Target, a stress protein from Thermoproteota: MSFVLEPSYAISYLFRRILVPVDGSESSMRALEVALDFARRYGSKVSVLHVHAPGADTKAIREAIEKRVRDKGVAVDIKFKEYNPQTSSVANEIISEIIEGGYDLVVLGARGNTANEDLMIGSVALSITINSATSVMIIR

Starting design, a 64-residue minibinder: GPDYFRLRFPFDLESGGTREEVEVIMIPKSRYLELSPEEREAIREDLAETLKEILQEIIEEENR

The two are predicted to dock like this:
Amino acid sequence: MSFVLEPSYAISYLFRRILVPVDGSESSMRALEVALDFARRYGSKVSVLHVHAPGADTKAIREAIEKRVRDKGVAVDIKFKEYNPQTSSVANEIISEIIEGGYDLVVLGARGNTANEDLMIGSVALSITINSATSVMIIR
Amino acid sequence: GPDYFRLRFPFDLESGGTREEVEVIMIPKSRYLELSPEEREAIREDLAETLKEILQEIIEEENR
Repeated sequence: MSFVLEPSYAISYLFRRILVPVDGSESSMRALEVALDFARRYGSKVSVLHVHAPGADTKAIREAIEKRVRDKGVAVDIKFKEYNPQTSSVANEIISEIIEGGYDLVVLGARGNTANEDLMIGSVALSITINSATSVMIIR
Repeated sequence: GPDYFRLRFPFDLESGGTREEVEVIMIPKSRYLELSPEEREAIREDLAETLKEILQEIIEEENR
């Protein structure tokens, strides 16, 4: 009898801690919905991260995130992080969270429908290559 | 930096989706190559099935 890992067991262990950066765009919110359903199937924990400038009104995006998380049956941590645009960027704050948080997977929304652009290259995706432990899922 | 193995999922979603949609998972090669060829294929197949089901459900909910 050959040894074969059950695929759901293997996936559960590969992707236990998931980070979903969201900026409120349709692309990022779709990525969040995919990540939540994925996590429900495999028992993953999800952290949702929104990075914002000082003084930004985050009420609408908080409500949008909470609406999608409600009643999913997934362990979810929702984080809001303010950054200093003089010394940092949204991408840098996401990279810092990945380095500090011990995530197995980062789920990103793809940029628009520009067919000739590398949709897998964003500042975040490129910087994740520094951390060889973290996988990246890109959702259109 | 380290290389990634790219799993591409060119879904042709039914109902509301008439064009090919491609989702990508980038897994560090150091982790992926530690799996046997059989394990890699099984994981790819399960991911493809799971992602297709999730995306179909999202589209159906949007069309409700």

The site had two parts. The binder's second strand paired with the target strand running from Ser135 to Ile139, while its second helix lay across target helices bearing Pro7, Ile11, Val34 and Phe38, bordered by Asp37, Arg41 and Tyr42. The structures and binding effects described here, however plausible, were predicted and never measured.

Variant 1 changed glutamate 23 to glutamine, aspartate 46 to glutamine and isoleucine 59 to lysine. Glu23 had hydrogen-bonded to the backbone of target Arg140, Asp46 had touched target Pro7 and Ile11 and bonded to Tyr42, and Ile59 had grazed target Arg30. With these edits, predicted binding was about the same, and they were not kept. Gln23 rested on target Ile139 and Gln46 preserved the packing, suggesting that the two lost hydrogen bonds were dispensable or compensated.

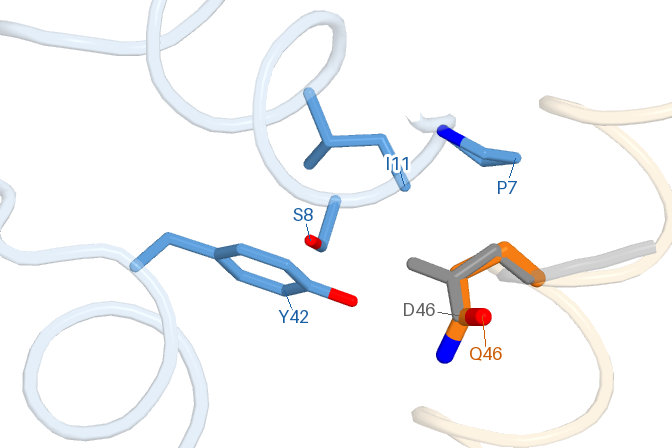
Aspartate 46 (gray) to glutamine (orange), with target Pro7, Ser8, Ile11 and Tyr42 in blue. Only one of the repeated predictions is pictured each time, with dashes for its possible hydrogen bonds; only those that persist from model to model count as bonds in the text.

Variant 2 changed arginine 19 to lysine, methionine 26 to lysine and isoleucine 43 to phenylalanine. Arg19 had no lasting contact, Met26 had paired backbones with target Val136, and Ile43 had sat on target Ala10 and Ile11. Per the calculations, the edits appeared to compromise binding. Lys26 kept the pairing and bonded to target Thr129, while Phe43 extended to target Leu14 and Phe15. The added charge or bulk may have cost more than these contacts returned.

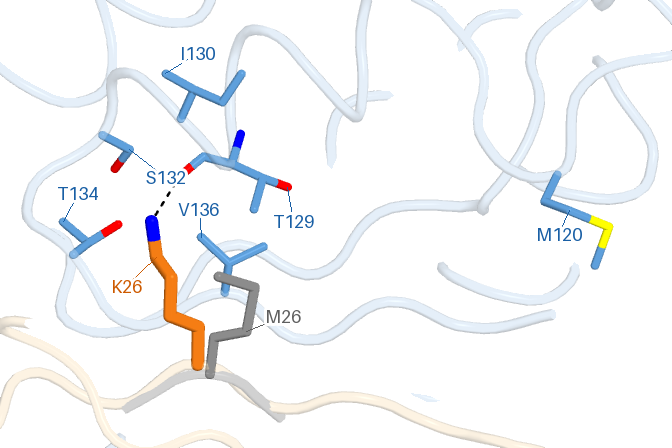
Methionine 26 to lysine, near target Thr129, Thr134 and Val136.

Variant 3 changed valine 22 to alanine and glutamate 23 to aspartate, in the second strand. Val22 had brushed target Arg140, and Glu23 had bonded to its backbone. In this binder, the pair sharply reduced predicted binding. The pose shifted, Ala22 lost contact and Asp23 only skimmed target Ile138. Shortening both side chains probably loosened this end of the strand.

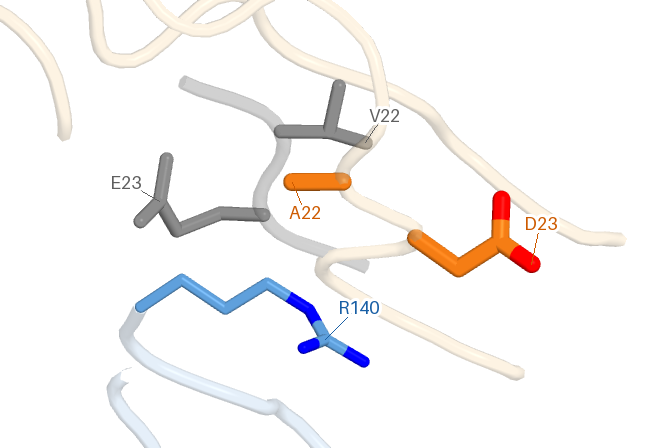
Glutamate 23 to aspartate and valine 22 to alanine by target Arg140, with the old binder laid onto the new pose.

Variant 4 changed aspartate 46 to valine and isoleucine 54 to leucine, in the second helix. Asp46 had bonded to target Tyr42, and Ile54 had nestled against target Val34, Asp37 and Phe38. In short, binding was predicted to worsen. Val46 could not make the hydrogen bond, and Leu54, branching farther from the backbone, lost target Val34. Either loss could have been responsible.

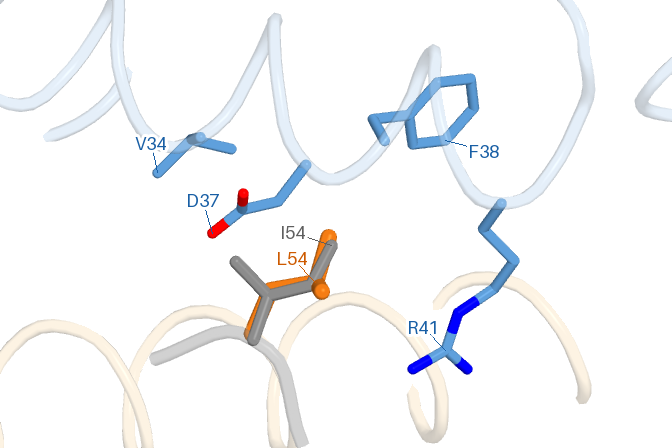
Isoleucine 54 to leucine, among target Val34, Asp37, Phe38 and Arg41.

Variant 5 changed proline 28 to glutamate, leucine 47 to glutamine and glutamate 53 to arginine. Pro28 had rested on target Thr134 and Ser135, Leu47 had covered target Ile11 and Phe38, and Glu53 had formed a salt bridge with target Arg41. If these edits were made, binding would be expected to suffer badly. No reliable pose emerged. Making two nonpolar contacts polar while reversing a paired charge plausibly removed too much support.

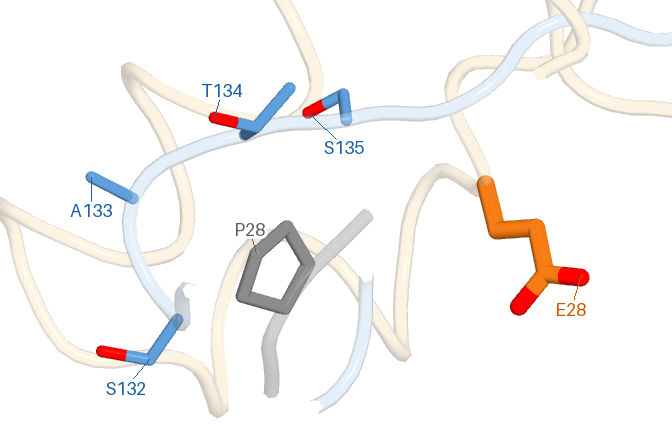
Proline 28 to glutamate by target Ser132 through Ser135, with the variant laid onto the earlier pose.

Variant 6 changed glycine 1 to serine, glutamate 23 to aspartate and isoleucine 43 to tryptophan. Gly1 had been free, Glu23 had bonded to target Arg140, and Ile43 had touched target Ala10 and Ile11. As modelled, the edits appeared to compromise binding severely. Asp23 gained a salt bridge with target Arg140 and Trp43 reached target Leu14 and Phe15, but the pose moved and binder Leu47 left target Ile11. The large indole may have displaced the helix.

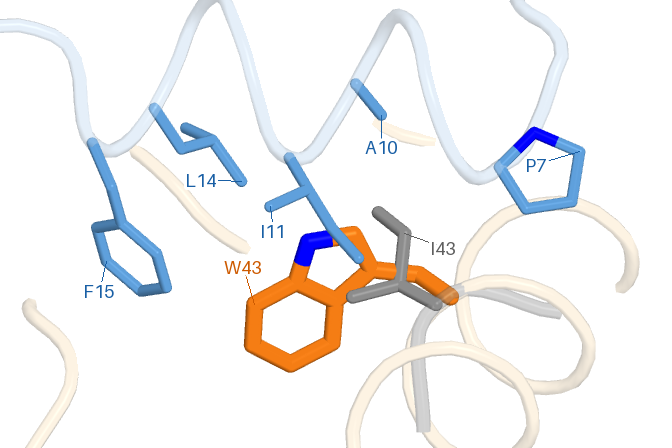
Isoleucine 43 to tryptophan, beside target Ala10, Ile11, Leu14 and Phe15.

Variant 7 changed arginine 19 to tyrosine and isoleucine 54 to aspartate. Only Ile54 had made steady contact, with target Val34, Asp37 and Phe38. In this binder, the edits greatly reduced predicted binding. The complex could not be placed with confidence, probably because a carboxylate now faced nonpolar side chains and another acid.

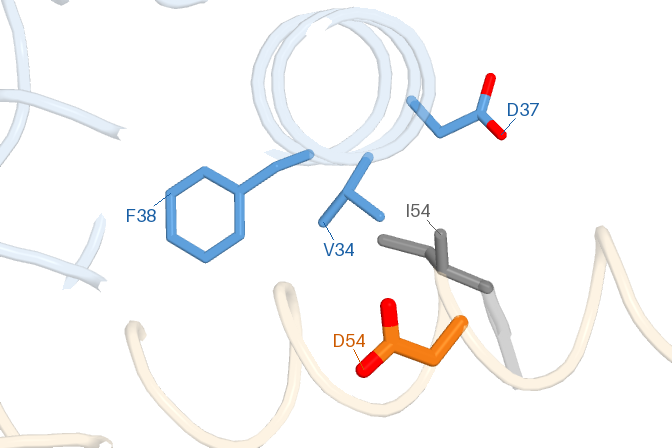
Isoleucine 54 to aspartate by target Val34, Asp37 and Phe38, with the variant laid onto the earlier pose.

Variant 8 changed glutamate 23 to valine, methionine 26 to tyrosine and arginine 31 to lysine. Glu23 and Met26 had bonded to the target backbone at Arg140 and Val136, while Arg31, in the first helix, had grazed target Leu14, Asp104 and Ala133. The prediction, briefly, was better binding, and this became the best design so far. Val23 lay against target Met137 and Ile139, Tyr26 kept the pairing and covered target Ile138, and Lys31 bonded to the backbone of target Ala133. Binder Val22 also paired backbones with target Arg140. Valine and tyrosine favor strands and probably suited this nonpolar edge, though no edit was tested alone.

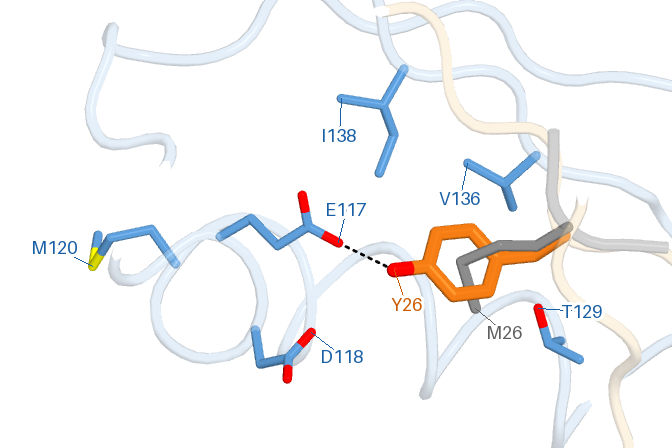
Methionine 26 to tyrosine, near target Thr129, Val136 and Ile138.

Variant 9, built on those three edits, changed glutamate 38 to methionine and glutamate 62 to aspartate. Binder Glu38 had no steady partner, and Glu62 had formed a salt bridge with target Arg30. With both edits, binding was expected to stay about the same, so neither was kept. Met38 reached target Val4, while Asp62 lost the bridge and sat near target Glu33, a like charge. Gain and loss may have cancelled.

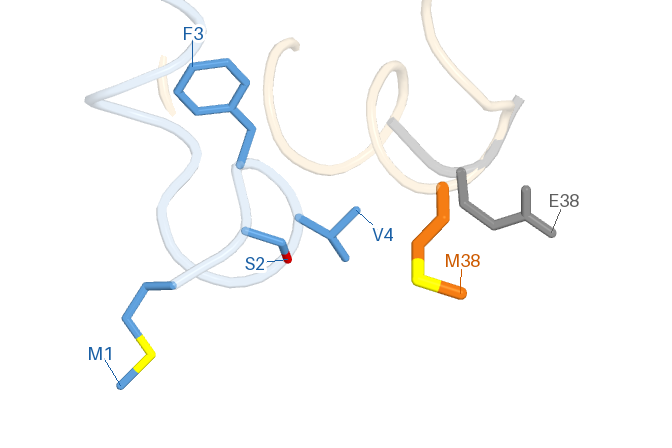
Glutamate 38 to methionine, beside target Met1 through Val4.

Variant 10 changed valine 23 to glutamate and tyrosine 26 to arginine. Between them, the old residues had covered target Met137, Ile138 and Ile139. Per the calculations, binding appeared far weaker. Glu23 formed a salt bridge with target Arg140, and Arg26 turned to target Thr129 and Ser135, losing the pairing with Val136. Polar contacts seemed a poor exchange for nonpolar packing along this strand.

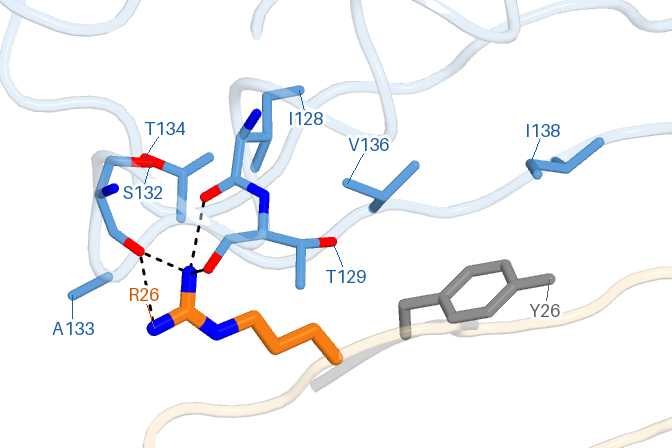
Tyrosine 26 to arginine, near target Thr129, Val136 and Ile138.

Variant 11 changed proline 28 to alanine, leucine 51 to methionine and leucine 55 to isoleucine. Pro28, in a loop, had lain along target Ala133 through Ser135, Leu51 had touched target Phe38 and Met137, and Leu55 had brushed target Val34. Here the edits reduced predicted binding. Ala28 traded packing on target Ser135 for a backbone hydrogen bond, and the other two kept their partners. The contacts explained little, though proline's rigidity may have mattered.

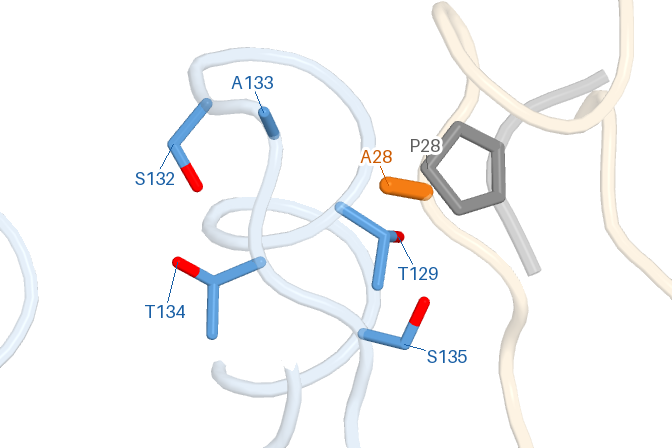
Proline 28 to alanine, beside target Ala133, Thr134 and Ser135.

Variant 12 changed isoleucine 54 to valine and glutamate 61 to glutamine. Ile54 had touched target Val34, Asp37 and Phe38, and Glu61 had sat near target Glu33. The short version was a prediction of worse binding. Gln61 removed a like-charge pairing, but Val54 met target Arg41 in place of Phe38. Valine, one carbon smaller, was probably too short to reach the ring.

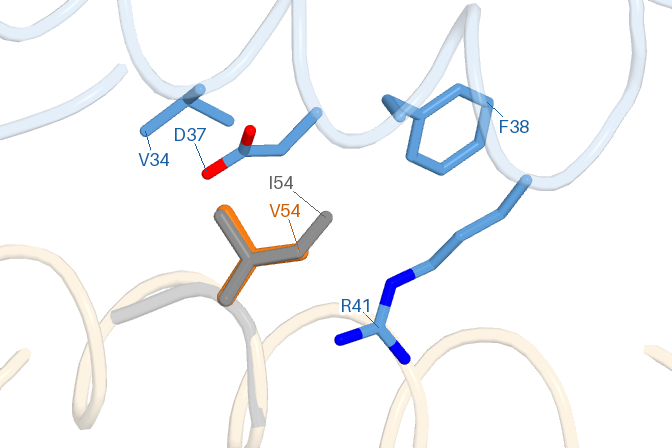
Isoleucine 54 to valine, among target Val34, Asp37, Phe38 and Arg41.

Variant 13 changed threonine 50 to aspartate, leucine 51 to methionine and isoleucine 54 to threonine. Thr50 had touched target Arg41 and bonded to Tyr42, while Leu51 and Ile54 had shared target Phe38. If these edits were made, binding would be expected to weaken. Asp50 gained a salt bridge with target Arg41 and Thr54 bonded to target Asp37, but both Met51 and Thr54 lost Phe38. The polar gains apparently could not replace that packing.

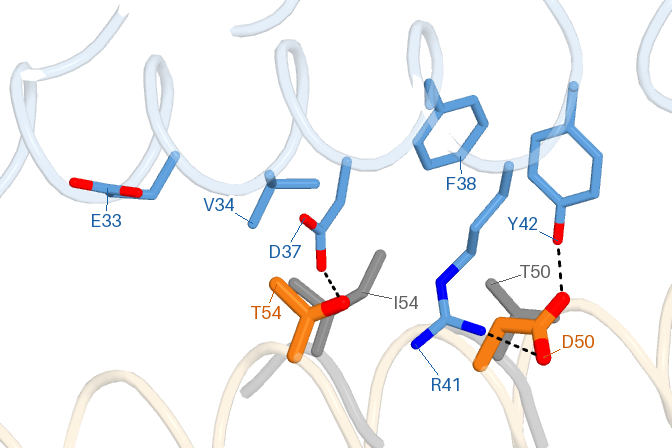
Isoleucine 54 to threonine and threonine 50 to aspartate, with target Asp37, Phe38, Arg41 and Tyr42.

Variant 14 changed arginine 6 to tyrosine, tyrosine 26 to asparagine and isoleucine 59 to valine. Only Tyr26 had engaged the target, at Val136 and Ile138. As computed, the edits appeared to compromise binding. Asn26 kept the backbone pairing and bonded to target Thr129 but left Ile138. The other two still made no lasting contact, so the missing ring was the likeliest cause.

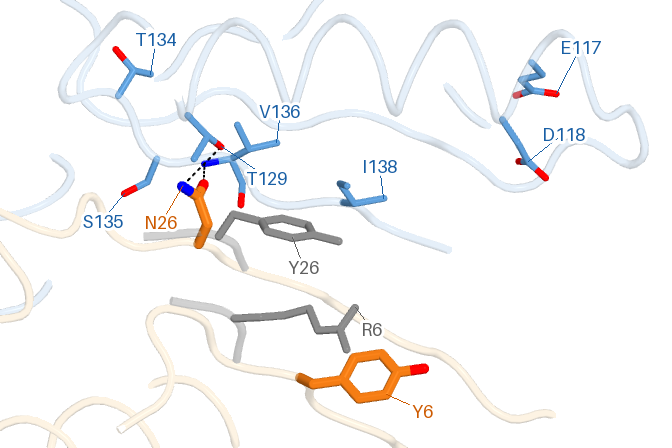
Tyrosine 26 to asparagine and arginine 6 to tyrosine, with target Thr129, Val136 and Ile138.

Variant 15 changed leucine 51 to valine and isoleucine 58 to tyrosine. Leu51 had spanned target Phe38 and Met137, and Ile58 had rested on target Glu33 and Val34. In this binder, the pair greatly reduced predicted binding. Tyr58 added hydrogen bonds to target Glu33 and Asp37, but Val51 lost contact, probably leaving a gap between the target's helix and strand.

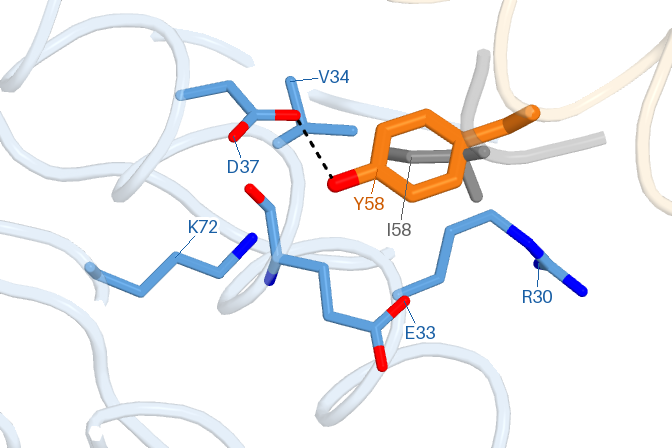
Isoleucine 58 to tyrosine, near target Glu33, Val34 and Asp37.

Variant 16 changed leucine 51 to methionine and isoleucine 54 to glutamate. Both old side chains had leaned on target Phe38. In short, much worse binding was predicted. Met51 kept its partners, whereas Glu54 lost the ring and brought a negative charge beside target Asp37. Repulsion and lost packing probably acted together.

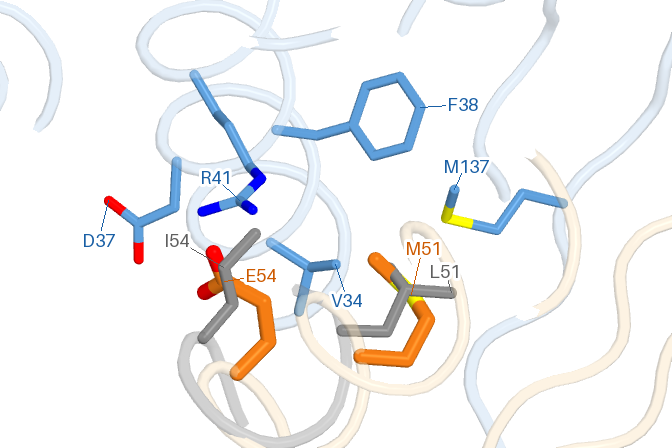
Isoleucine 54 to glutamate and leucine 51 to methionine, with target Val34, Asp37, Phe38 and Met137.

Variant 17 changed valine 24 to asparagine, isoleucine 25 to phenylalanine and glutamate 53 to aspartate. Val24 had paired backbones with target Ile138, Ile25 had touched target Met137, and Glu53 had no steady partner in this design. With these edits, binding was expected to suffer. Asn24 kept the pairing and Phe25 added target Phe15 and Leu105, but binder Lys31 lost its bond to target Ala133 and binder Leu51 left target Phe38. The ring may have crowded the interface, or asparagine may have weakened the strand.

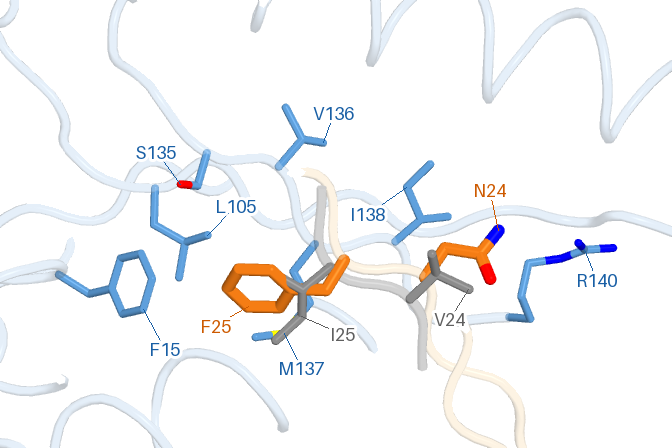
Isoleucine 25 to phenylalanine and valine 24 to asparagine, with target Phe15, Leu105, Met137 and Ile138.

Variant 18 changed aspartate 3 to tyrosine and aspartate 46 to glutamate. Asp3 had no lasting contact, while Asp46 had touched target Pro7 and Ile11 and bonded to Tyr42. Per the calculations, the edits appeared to boost binding, and this replaced variant 8 as the best design so far. Glu46 kept those contacts and added target Ser8. Its longer reach was the likelier explanation, although Tyr3, still off the interface, could have acted indirectly.

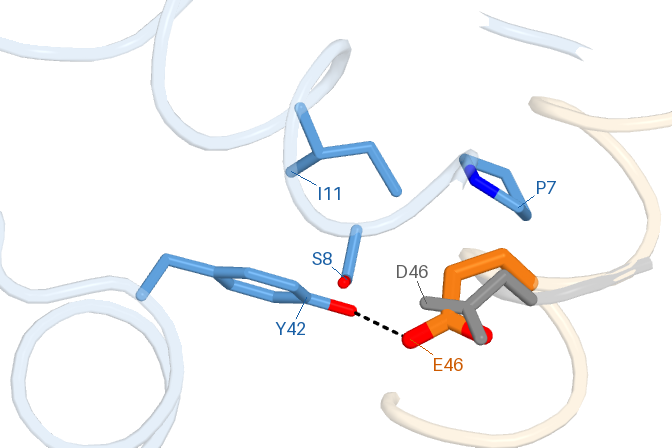
Aspartate 46 to glutamate, among target Pro7, Ser8, Ile11 and Tyr42.

Variant 19 changed glutamate 39 to tyrosine, isoleucine 43 to alanine and glutamate 53 to tyrosine. Glu39 had touched target Phe3 and Val4, Ile43 had sat on target Ala10 and Ile11, and Glu53 had again bridged to target Arg41. In this binder, the edits reduced predicted binding. Tyr39 moved to target Leu5, Ala43 scarcely reached its old partners and Tyr53 made no steady contact. Lost packing and the lost salt bridge could both have contributed.

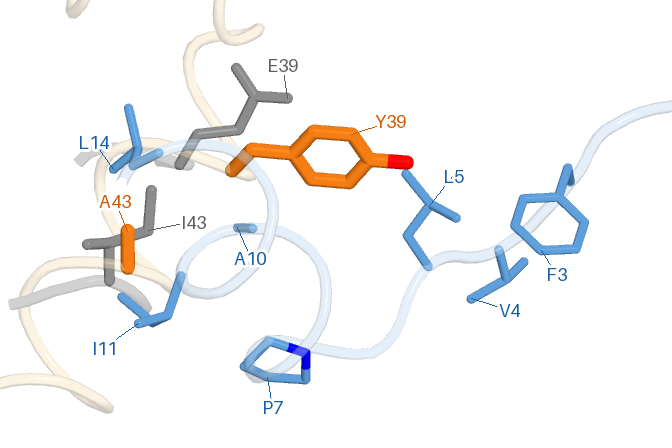
Glutamate 39 to tyrosine and isoleucine 43 to alanine, with target Phe3, Val4, Leu5, Ala10 and Ile11.

The best design overall was variant 18: GPYYFRLRFPFDLESGGTREEVVVIYIPKSKYLELSPEEREAIREELAETLKEILQEIIEEENR

It carried Tyr3, Val23, Tyr26, Lys31 and Glu46, had a confidently modelled interface, and was predicted to bind far better than the start.

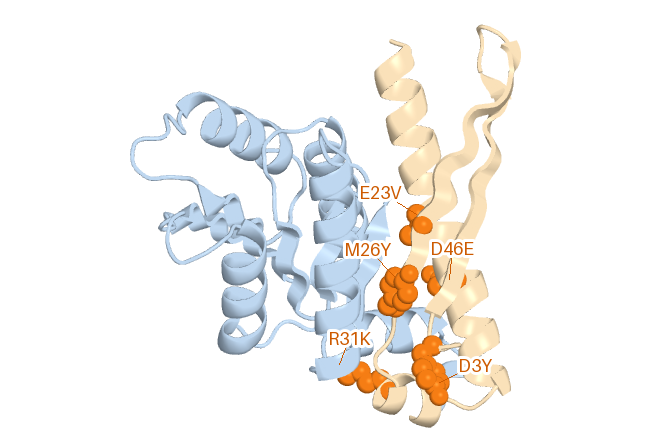
The final complex, with the target pale blue, the binder pale orange and the side chains that differ from the start as orange spheres.

The predictions favored a binder strand paired through positions 22, 24 and 26 with target Arg140, Ile138 and Val136, with side chains that covered the nonpolar surface alongside: valine at 23, isoleucine at 25 and tyrosine at 26. Binder Pro28 and Lys31 extended the contact to the target loop around Ala133.

On the binder's second helix, they favored closely sized aliphatic residues, namely Ile43 and Leu47 over target Ile11, Leu51 against target Met137, and Ile54 and Ile58 around target Val34, with Ile54 also reaching target Phe38. Polar residues fitted at the rim, where binder Glu46 and Thr50 bonded to target Tyr42 and binder Glu53 paired with target Arg41.

Because the edits came in groups, recurring patterns were the firmest guide to what to avoid. The predictions disfavored aspartate at binder position 23, basic or small polar residues at 26, aromatic rings or alanine at 43, and every replacement tried at 51 and 54, notably acids at 54. New hydrogen bonds and salt bridges repeatedly failed to make up for lost nonpolar packing.